# Designing a nanobody against a DUF3223 domain-containing protein

The target is a DUF3223 domain-containing protein from Pseudomonadota, and the binder is a nanobody.

Target sequence: MARGKPVVLDSISFDNQSQAHAFFQEILQRYVPGEIVSPEDSIHLTGLFKRHPSYPEKVGPGVNYFEVKPAEFGSQCFCAVLMDGSKEGFSYKKCVTQRLD

Starting nanobody: EVQLVESGGGLVQPGGSLRLSCAASGRTDGILYMGWFRQAPGQEREFVALIFSYVDIADYSDSAKGRFTISRDNAKNTVYLQMNSLKPEDTGVYFCAALRLGRTAERYWGQGTQVTVSS

In silico complex, binder last:
Amino acid sequence: MARGKPVVLDSISFDNQSQAHAFFQEILQRYVPGEIVSPEDSIHLTGLFKRHPSYPEKVGPGVNYFEVKPAEFGSQCFCAVLMDGSKEGFSYKKCVTQRLD
Amino acid sequence: EVQLVESGGGLVQPGGSLRLSCAASGRTDGILYMGWFRQAPGQEREFVALIFSYVDIADYSDSAKGRFTISRDNAKNTVYLQMNSLKPEDTGVYFCAALRLGRTAERYWGQGTQVTVSS
Repeated sequence: MARGKPVVLDSISFDNQSQAHAFFQEILQRYVPGEIVSPEDSIHLTGLFKRHPSYPEKVGPGVNYFEVKPAEFGSQCFCAVLMDGSKEGFSYKKCVTQRLD
Repeated sequence: EVQLVESGGGLVQPGGSLRLSCAASGRTDGILYMGWFRQAPGQEREFVALIFSYVDIADYSDSAKGRFTISRDNAKNTVYLQMNSLKPEDTGVYFCAALRLGRTAERYWGQGTQVTVSS
């Protein structure tokens, strides 16, 4: 069932947001806090992070790689590690649902 | 360990072109990307371009977009940076870089190759 718009990333495409959500949820569940996301998974996250609402300010150092960090209520989230060493935790769900004009 | 060897630097007039090469050897499994950074005298090393190891996807700095193209030859474990429409502000030492991911993230650097753009 096609509901909502396709999600098209540089590395992979999904027919709808539900498929993208499930894909990244499964990636997140492969890790525990403190772990570095594998090279293969990082490629997909690089494209996904470009959809983040706060992404437009990637004028500086750019994204280097990804980690998983603790989040509220015992959960976890992805964290972008930037080229200058700074870190930006983010919700993959916001990236999936972000409208791109 | 990953060893990176650059070549292709030199002196060129404004508007000219150069092609840099970087050959990788050693433990190349786990490399997320290879790419190029540059450093002008008195400045910090800045990102120029990268290309991912597993897919033909590249990223560029704002200053490189439209003028530089990064590419990869998997048979030679080599990445290239084609630099066109060179400007004096492109002058600096260009370093090949690789990021290897495992239990830690480790960045490896080449020795650098000088690019000088002047009349």

Every structure and binding effect described here was calculated, not measured in the laboratory.

## 1. p.Phe52Asn

Residues are numbered sequentially along each chain. Phe52 of the binder sits in CDR2, where its ring lay against Ile43 and Thr46 on a helix of the target. In terms of binding, p.Phe52Asn was predicted to be a large step backward from the starting design, which stayed the current lead. The model could no longer place the complex with confidence, so no new contacts can be read. Asparagine is smaller and polar, probably a poor substitute beside Ile43.

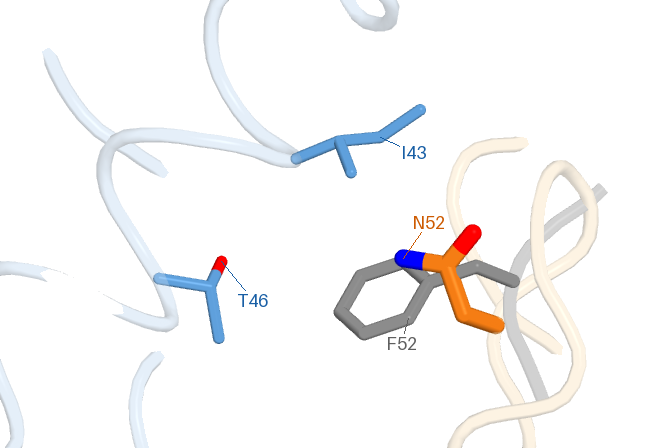
Close-up of p.Phe52Asn with the target's Ile43 and Thr46; the old side chain is gray, the new one orange and the target's residues blue. Each close-up shows one of several predicted models, with close polar atoms joined by dashes; only those that persist from model to model count as bonds in the text.

## 2. p.Gly30Ile, p.Tyr33Phe and p.Leu99Glu

Two of these swaps fall in CDR1: Gly30, which only grazed the target's Pro39, and Tyr33, which hydrogen-bonded to Asn64 and lay against Met83. The third is in CDR3, where Leu99 covered Asn64 and Tyr65. Due to the three swaps, the modelled interaction was severely undermined, and the current lead was kept. The binding pose became uncertain. Phenylalanine lacks tyrosine's hydroxyl and glutamate brings a charge, either of which could hurt, but this variant cannot separate them.

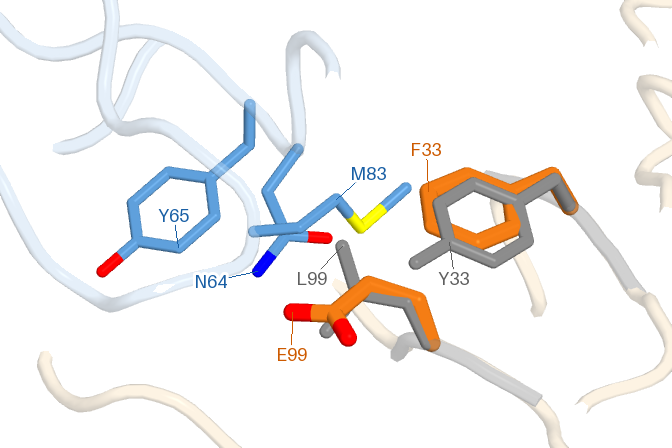
Close-up of p.Leu99Glu and p.Tyr33Phe, with the variant laid onto the earlier design's pose and the target's Asn64, Tyr65 and Met83 drawn.

## 3. p.Ala105Tyr

Ala105 is a CDR3 residue whose small methyl group rested on the target's Tyr65. p.Ala105Tyr was predicted to weaken binding to the target greatly, leaving the current lead in place. No trustworthy arrangement of the two proteins emerged. A likely reason is size: the bulky tyrosine may not fit where alanine did.

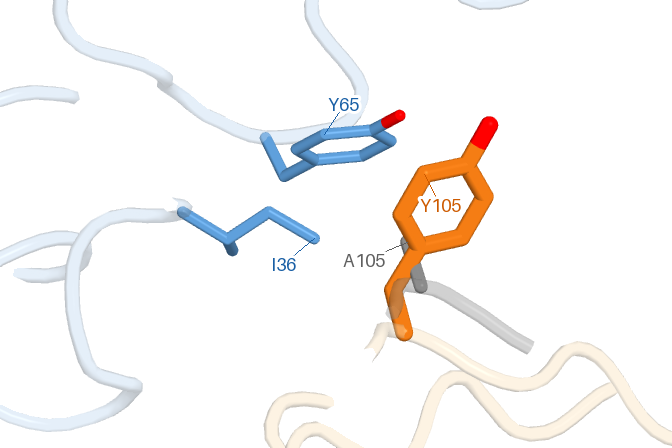
Close-up of p.Ala105Tyr, with the variant laid onto the earlier design's pose and the target's Ile36 and Tyr65 drawn.

## 4. p.Gly30Ser, p.Leu99His and p.Gly102Ser

In the current lead, Gly30 (CDR1) made slight contact with the target's Pro39, and Gly102 (CDR3) did the same with Ile36. Leu99 (CDR3) had the larger role, against Asn64 and Tyr65. Together, the predictions said, these swaps likely disfavor complex formation strongly, and the lead did not change. The model lost its grip on how the partners meet. Histidine is more polar than leucine and may cover Tyr65 less well, though the serines could also have contributed.

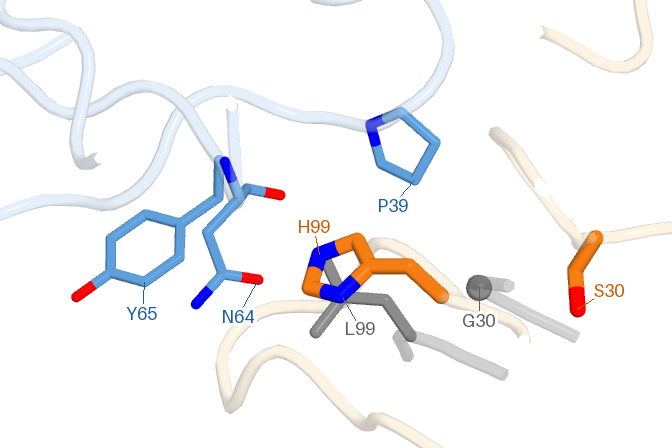
Close-up of p.Leu99His and p.Gly30Ser with the target's Pro39, Asn64 and Tyr65.

## 5. p.Tyr33Ile

This swap changes Tyr33 of CDR1 alone, the residue that hydrogen-bonded to the target's Asn64 and lay against Met83. The likely effect of p.Tyr33Ile, by prediction, was that binding gets much weaker, so the current lead stood. The predicted complex was too uncertain to show replacement contacts. Isoleucine keeps some greasy surface for Met83 but cannot make a side-chain hydrogen bond to Asn64, which probably matters.

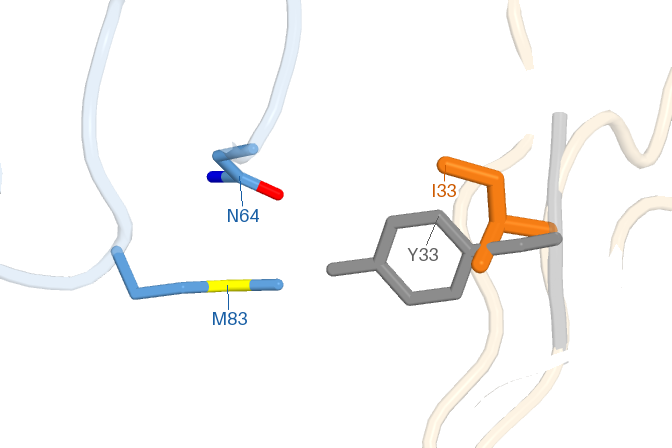
Close-up of p.Tyr33Ile, with the variant laid onto the earlier design's pose and the target's Asn64 and Met83 drawn.

## 6. p.Gly30Met, p.Leu99Tyr and p.Thr104Tyr

Gly30 (CDR1) skimmed the target's Pro39, and Thr104 (CDR3) skimmed Ile36, while Leu99 (CDR3) lay on Asn64 and Tyr65. These swaps within the binding region of the binder were predicted to disfavor binding to the target strongly, and the current lead was retained. The pose was again unreliable. All three new side chains are larger than the old ones, so crowding is a plausible cause, but the variant does not show which one was at fault.

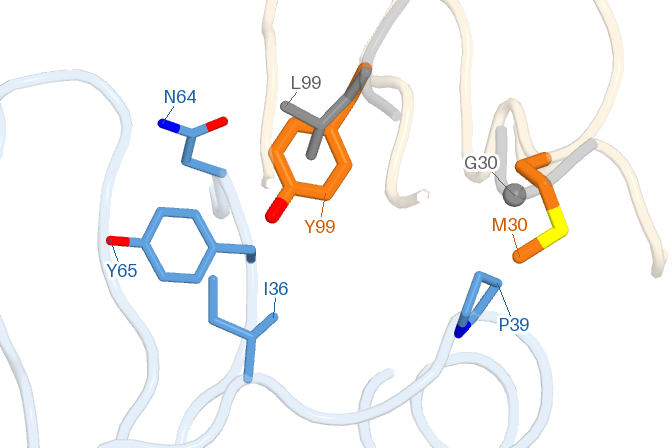
Close-up of p.Leu99Tyr and p.Gly30Met with the target's Ile36, Pro39, Asn64 and Tyr65.

## 7. p.Leu32Pro, p.Phe52Asn and p.Tyr54Leu

Leu32 (CDR1) touched the target's Pro39 and Ser42, Phe52 (CDR2) touched Ile43 and Thr46, and Tyr54 (CDR2) touched Pro39 and Ile43. In terms of binding, the combination was predicted to be far behind the current lead, which was carried on. The model found no dependable way to dock it. Asn52 had already been predicted harmful alone and may explain much of this; the shares of the other two swaps cannot be told from this variant.

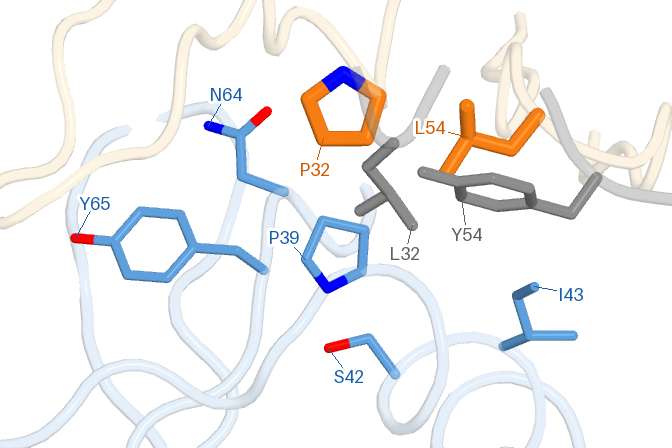
Close-up of p.Tyr54Leu and p.Leu32Pro with the target's Pro39, Ser42, Ile43, Asn64 and Tyr65.

## 8. p.Leu99Glu

Here Leu99 of CDR3, which covered the target's Asn64 and Tyr65, was changed alone. Due to p.Leu99Glu, the interaction was predicted to be undermined, plainly rather than drastically, and the current lead held. Confidence in the complex was lost. Glutamate replaces an apolar side chain with a charged one, which probably sits poorly against the ring of Tyr65.

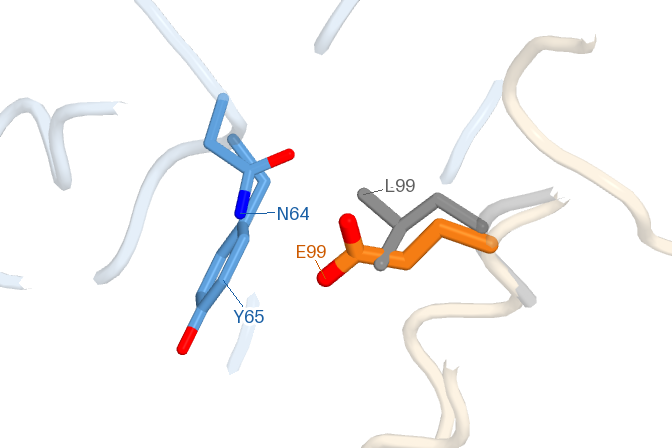
Close-up of p.Leu99Glu, with the variant laid onto the earlier design's pose and the target's Asn64 and Tyr65 drawn.

## 9. p.Tyr33Arg

Tyr33 in CDR1 still supplied the hydrogen bond to the target's Asn64 and the contact with Met83. p.Tyr33Arg was predicted to weaken binding to the target by a wide margin, and the current lead went forward unchanged. The placement of the binder became unclear. Arginine can form hydrogen bonds but is charged and has no aromatic ring, so polarity alone is probably not enough here.

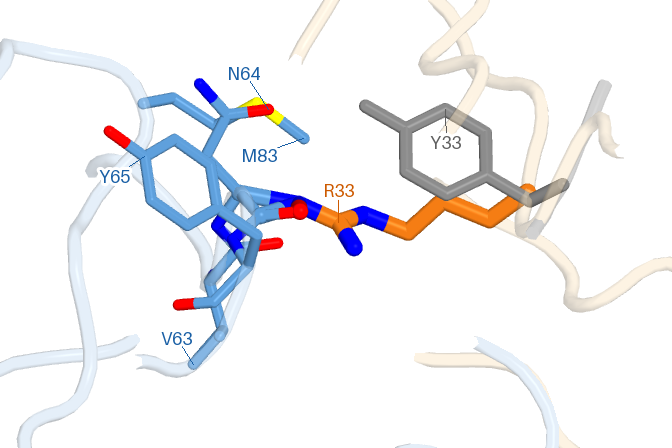
Close-up of p.Tyr33Arg with the target's Val63, Asn64, Tyr65 and Met83.

## 10. p.Leu101Phe

Leu101, in CDR3, reached three target residues: Ile36, Pro39 and Tyr65. According to the predictions, p.Leu101Phe likely disfavors complex formation strongly, and the current lead was not replaced. The model could not settle on a credible interface. Phenylalanine is also apolar, so its larger, rigid ring is the likelier problem.

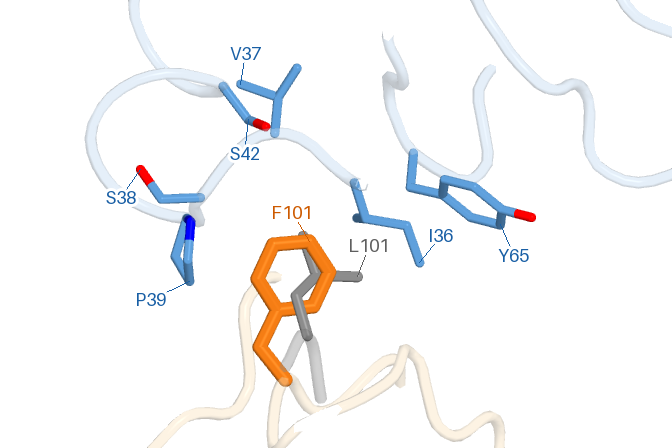
Close-up of p.Leu101Phe with the target's Ile36, Val37, Ser38, Pro39, Ser42 and Tyr65.

## 11. p.Tyr33Val

The CDR1 residue Tyr33 paired with the target's Asn64 through a hydrogen bond and leaned on Met83. The likely effect of p.Tyr33Val was that binding gets much weaker, again by prediction, and the current lead remained. No firm contacts could be assigned to the new side chain. Valine is small and has neither the hydroxyl nor the ring of tyrosine, a probable double loss.

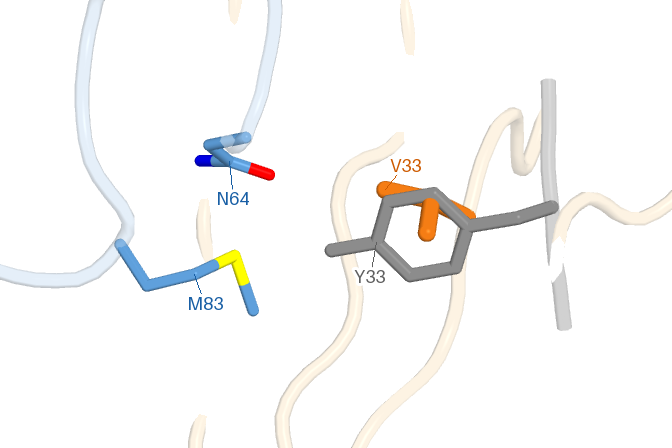
Close-up of p.Tyr33Val with the target's Asn64 and Met83.

## 12. p.Leu101Ser

Leu101 of CDR3 filled the space beside the target's Ile36, Pro39 and Tyr65. p.Leu101Ser within the binding region of the binder was predicted to disfavor binding to the target strongly, so the current lead persisted. The docked arrangement was not reliable. Serine is short and polar, and probably gives up most of leucine's apolar surface.

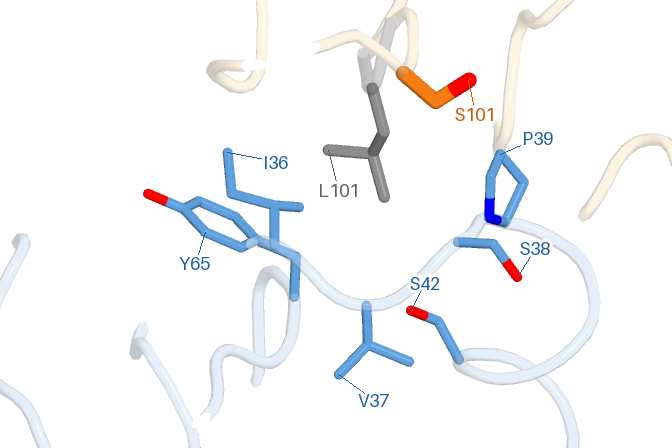
Close-up of p.Leu101Ser, with the variant laid onto the earlier design's pose and the target's Ile36, Val37, Ser38, Pro39, Ser42 and Tyr65 drawn.

## 13. p.Ala105Met

Ala105 of CDR3 lay against the target's Tyr65. In terms of binding, p.Ala105Met was predicted to be a large step backward from the current lead, which was kept. The model was unsure where the binder would sit. Methionine is apolar but much longer than alanine, so size again seems the likelier obstacle.

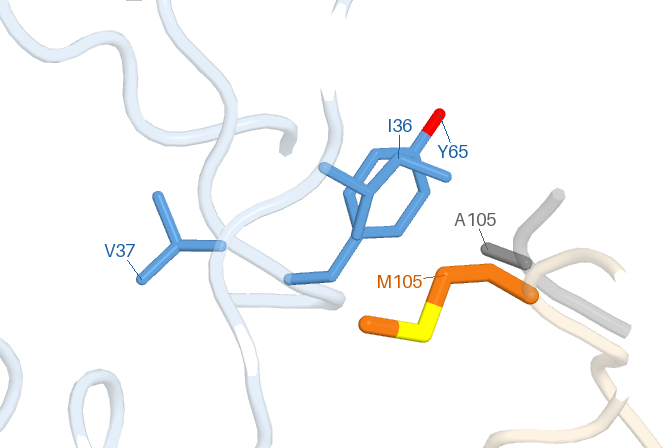
Close-up of p.Ala105Met with the target's Ile36, Val37 and Tyr65.

## 14. p.Tyr54Leu

Tyr54 of CDR2 lay on the target's Pro39 and Ile43. Due to p.Tyr54Leu alone, the predicted interaction was reinforced, and this variant became the current lead. Leu54 kept both contacts and added Glu40, while the binder's framework residue Phe37 now touched Met83. A compact, apolar leucine probably suits Pro39 and Ile43 well.

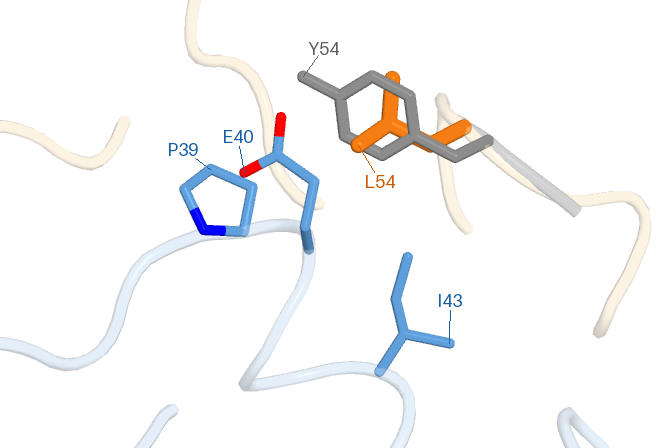
Close-up of p.Tyr54Leu with the target's Pro39, Glu40 and Ile43.

## 15. p.Phe52Leu, p.Val55Ile and p.Arg107Gln

In CDR2, Phe52 touched the target's Ile43 and Thr46, and Val55 touched Ile43; in CDR3, Arg107 hydrogen-bonded to Asn64. Together the swaps were predicted to strengthen binding to the target, and the variant became the current lead. Leu52 kept Ile43 but not Thr46, Ile55 added Ser11, and Gln107 only grazed Asn64. Elsewhere, Leu32 exchanged Ser42 for Tyr65, and Leu54 lost Ile43. Contacts were both won and lost, so they do not explain the gain or show which swap produced it.

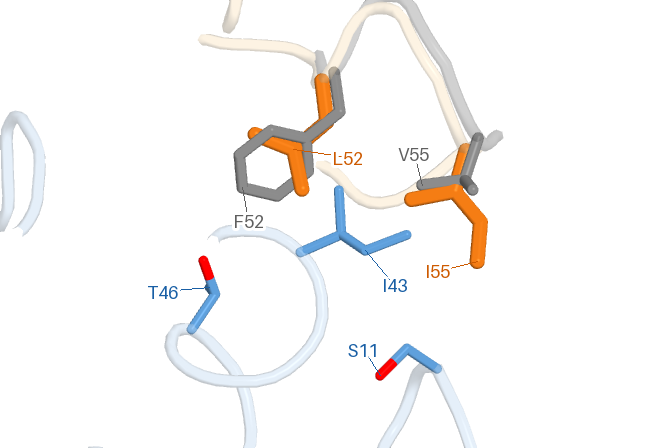
Close-up of p.Phe52Leu and p.Val55Ile with the target's Ser11, Ile43 and Thr46.

## 16. p.Ile57Val

Ile57, near the end of CDR2, lay against the target's Asp10 and Ser11. The predictions indicated that p.Ile57Val likely favors complex formation, and it was taken up as the current lead. Val57 held Asp10 but let go of Ser11, while Leu52 regained Thr46 and Leu54 regained Ile43. The slightly smaller valine may have let its CDR2 neighbors settle more closely.

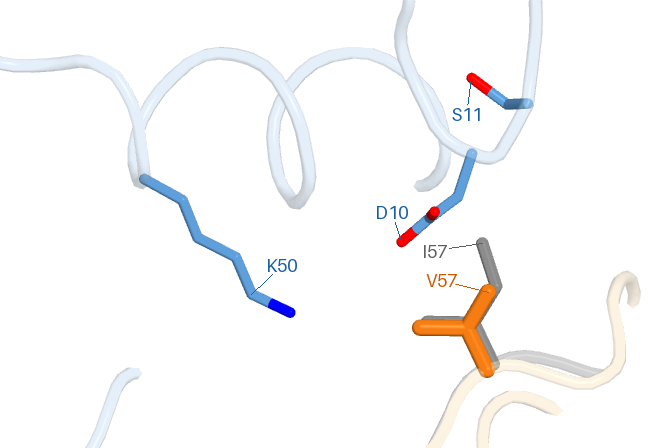
Close-up of p.Ile57Val with the target's Asp10, Ser11 and Lys50.

## 17. p.Gly30Ser, p.Leu52Phe and p.Arg103Trp

Gly30 (CDR1) brushed the target's Pro39, Leu52 (CDR2) lay on Ile43 and Thr46, and Arg103 (CDR3) brushed Ile36. The likely effect of the three swaps was that binding gets much weaker, as modelled, and the current lead was not displaced. Phe52 kept Thr46 but lost Ile43, and Tyr33 lost Met83. Ser30 still only brushed Pro39, and Trp103 made faint contact with Glu35 and Ile36. The lost apolar contacts may account for part of the drop, but the swaps were not separated.

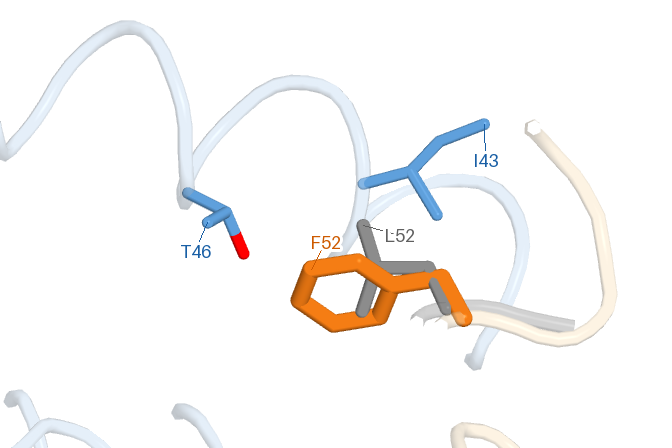
Close-up of p.Leu52Phe with the target's Ile43 and Thr46.

## The final design

The best design was the one reached with p.Ile57Val, predicted to bind far better than the starting nanobody, with a confidently modelled interface. It also carries p.Tyr54Leu, p.Phe52Leu, p.Val55Ile and p.Arg107Gln.

Final nanobody: EVQLVESGGGLVQPGGSLRLSCAASGRTDGILYMGWFRQAPGQEREFVALILSLIDVADYSDSAKGRFTISRDNAKNTVYLQMNSLKPEDTGVYFCAALRLGRTAEQYWGQGTQVTVSS

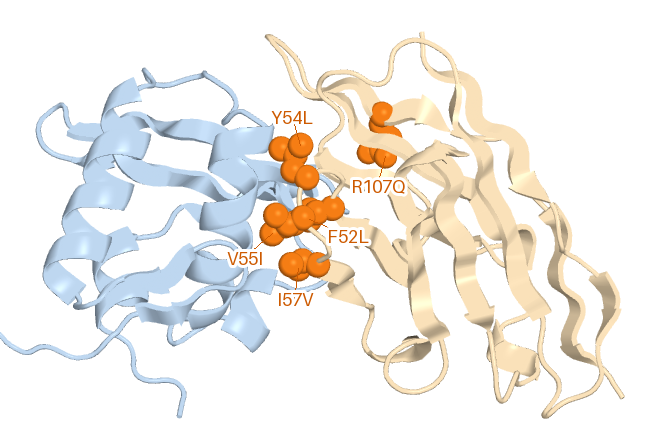
The whole final complex, with the target pale blue, the binder pale orange and the side chains that differ from the start shown as orange spheres.

## What this target wants from a binder

The predictions favor an apolar CDR2 against the target's helix around Pro39, Ile43 and Thr46. Leucine at 54 has the clearest support, having been tested alone. Leucine at 52 and isoleucine at 55 arrived together with p.Arg107Gln, so their separate value is unknown; asparagine at 52 is best avoided. Valine at 57, also tested alone, was favored over isoleucine beside Asp10.

In CDR1, position 33 calls for tyrosine, which offers both a ring for Met83 and a hydrogen bond to Asn64. Isoleucine, valine and arginine each fared far worse alone; phenylalanine was tried only in company.

In CDR3, leucine is favored at 99 and 101, near Tyr65. Glutamate at 99 was harmful alone, whereas histidine and tyrosine there were tested only with other swaps. At 101, both the bulkier phenylalanine and the small, polar serine were predicted to be costly. Position 105 favors small alanine over tyrosine or methionine.

Changes at Gly30, Gly102, Arg103 and Thr104 appeared only in losing combinations, so they call for caution rather than a firm rule. Overall, the predictions favor well-fitted apolar side chains, with Tyr33 kept for its polar contact, and advise against added bulk in CDR3 or a charge at 33 or 99.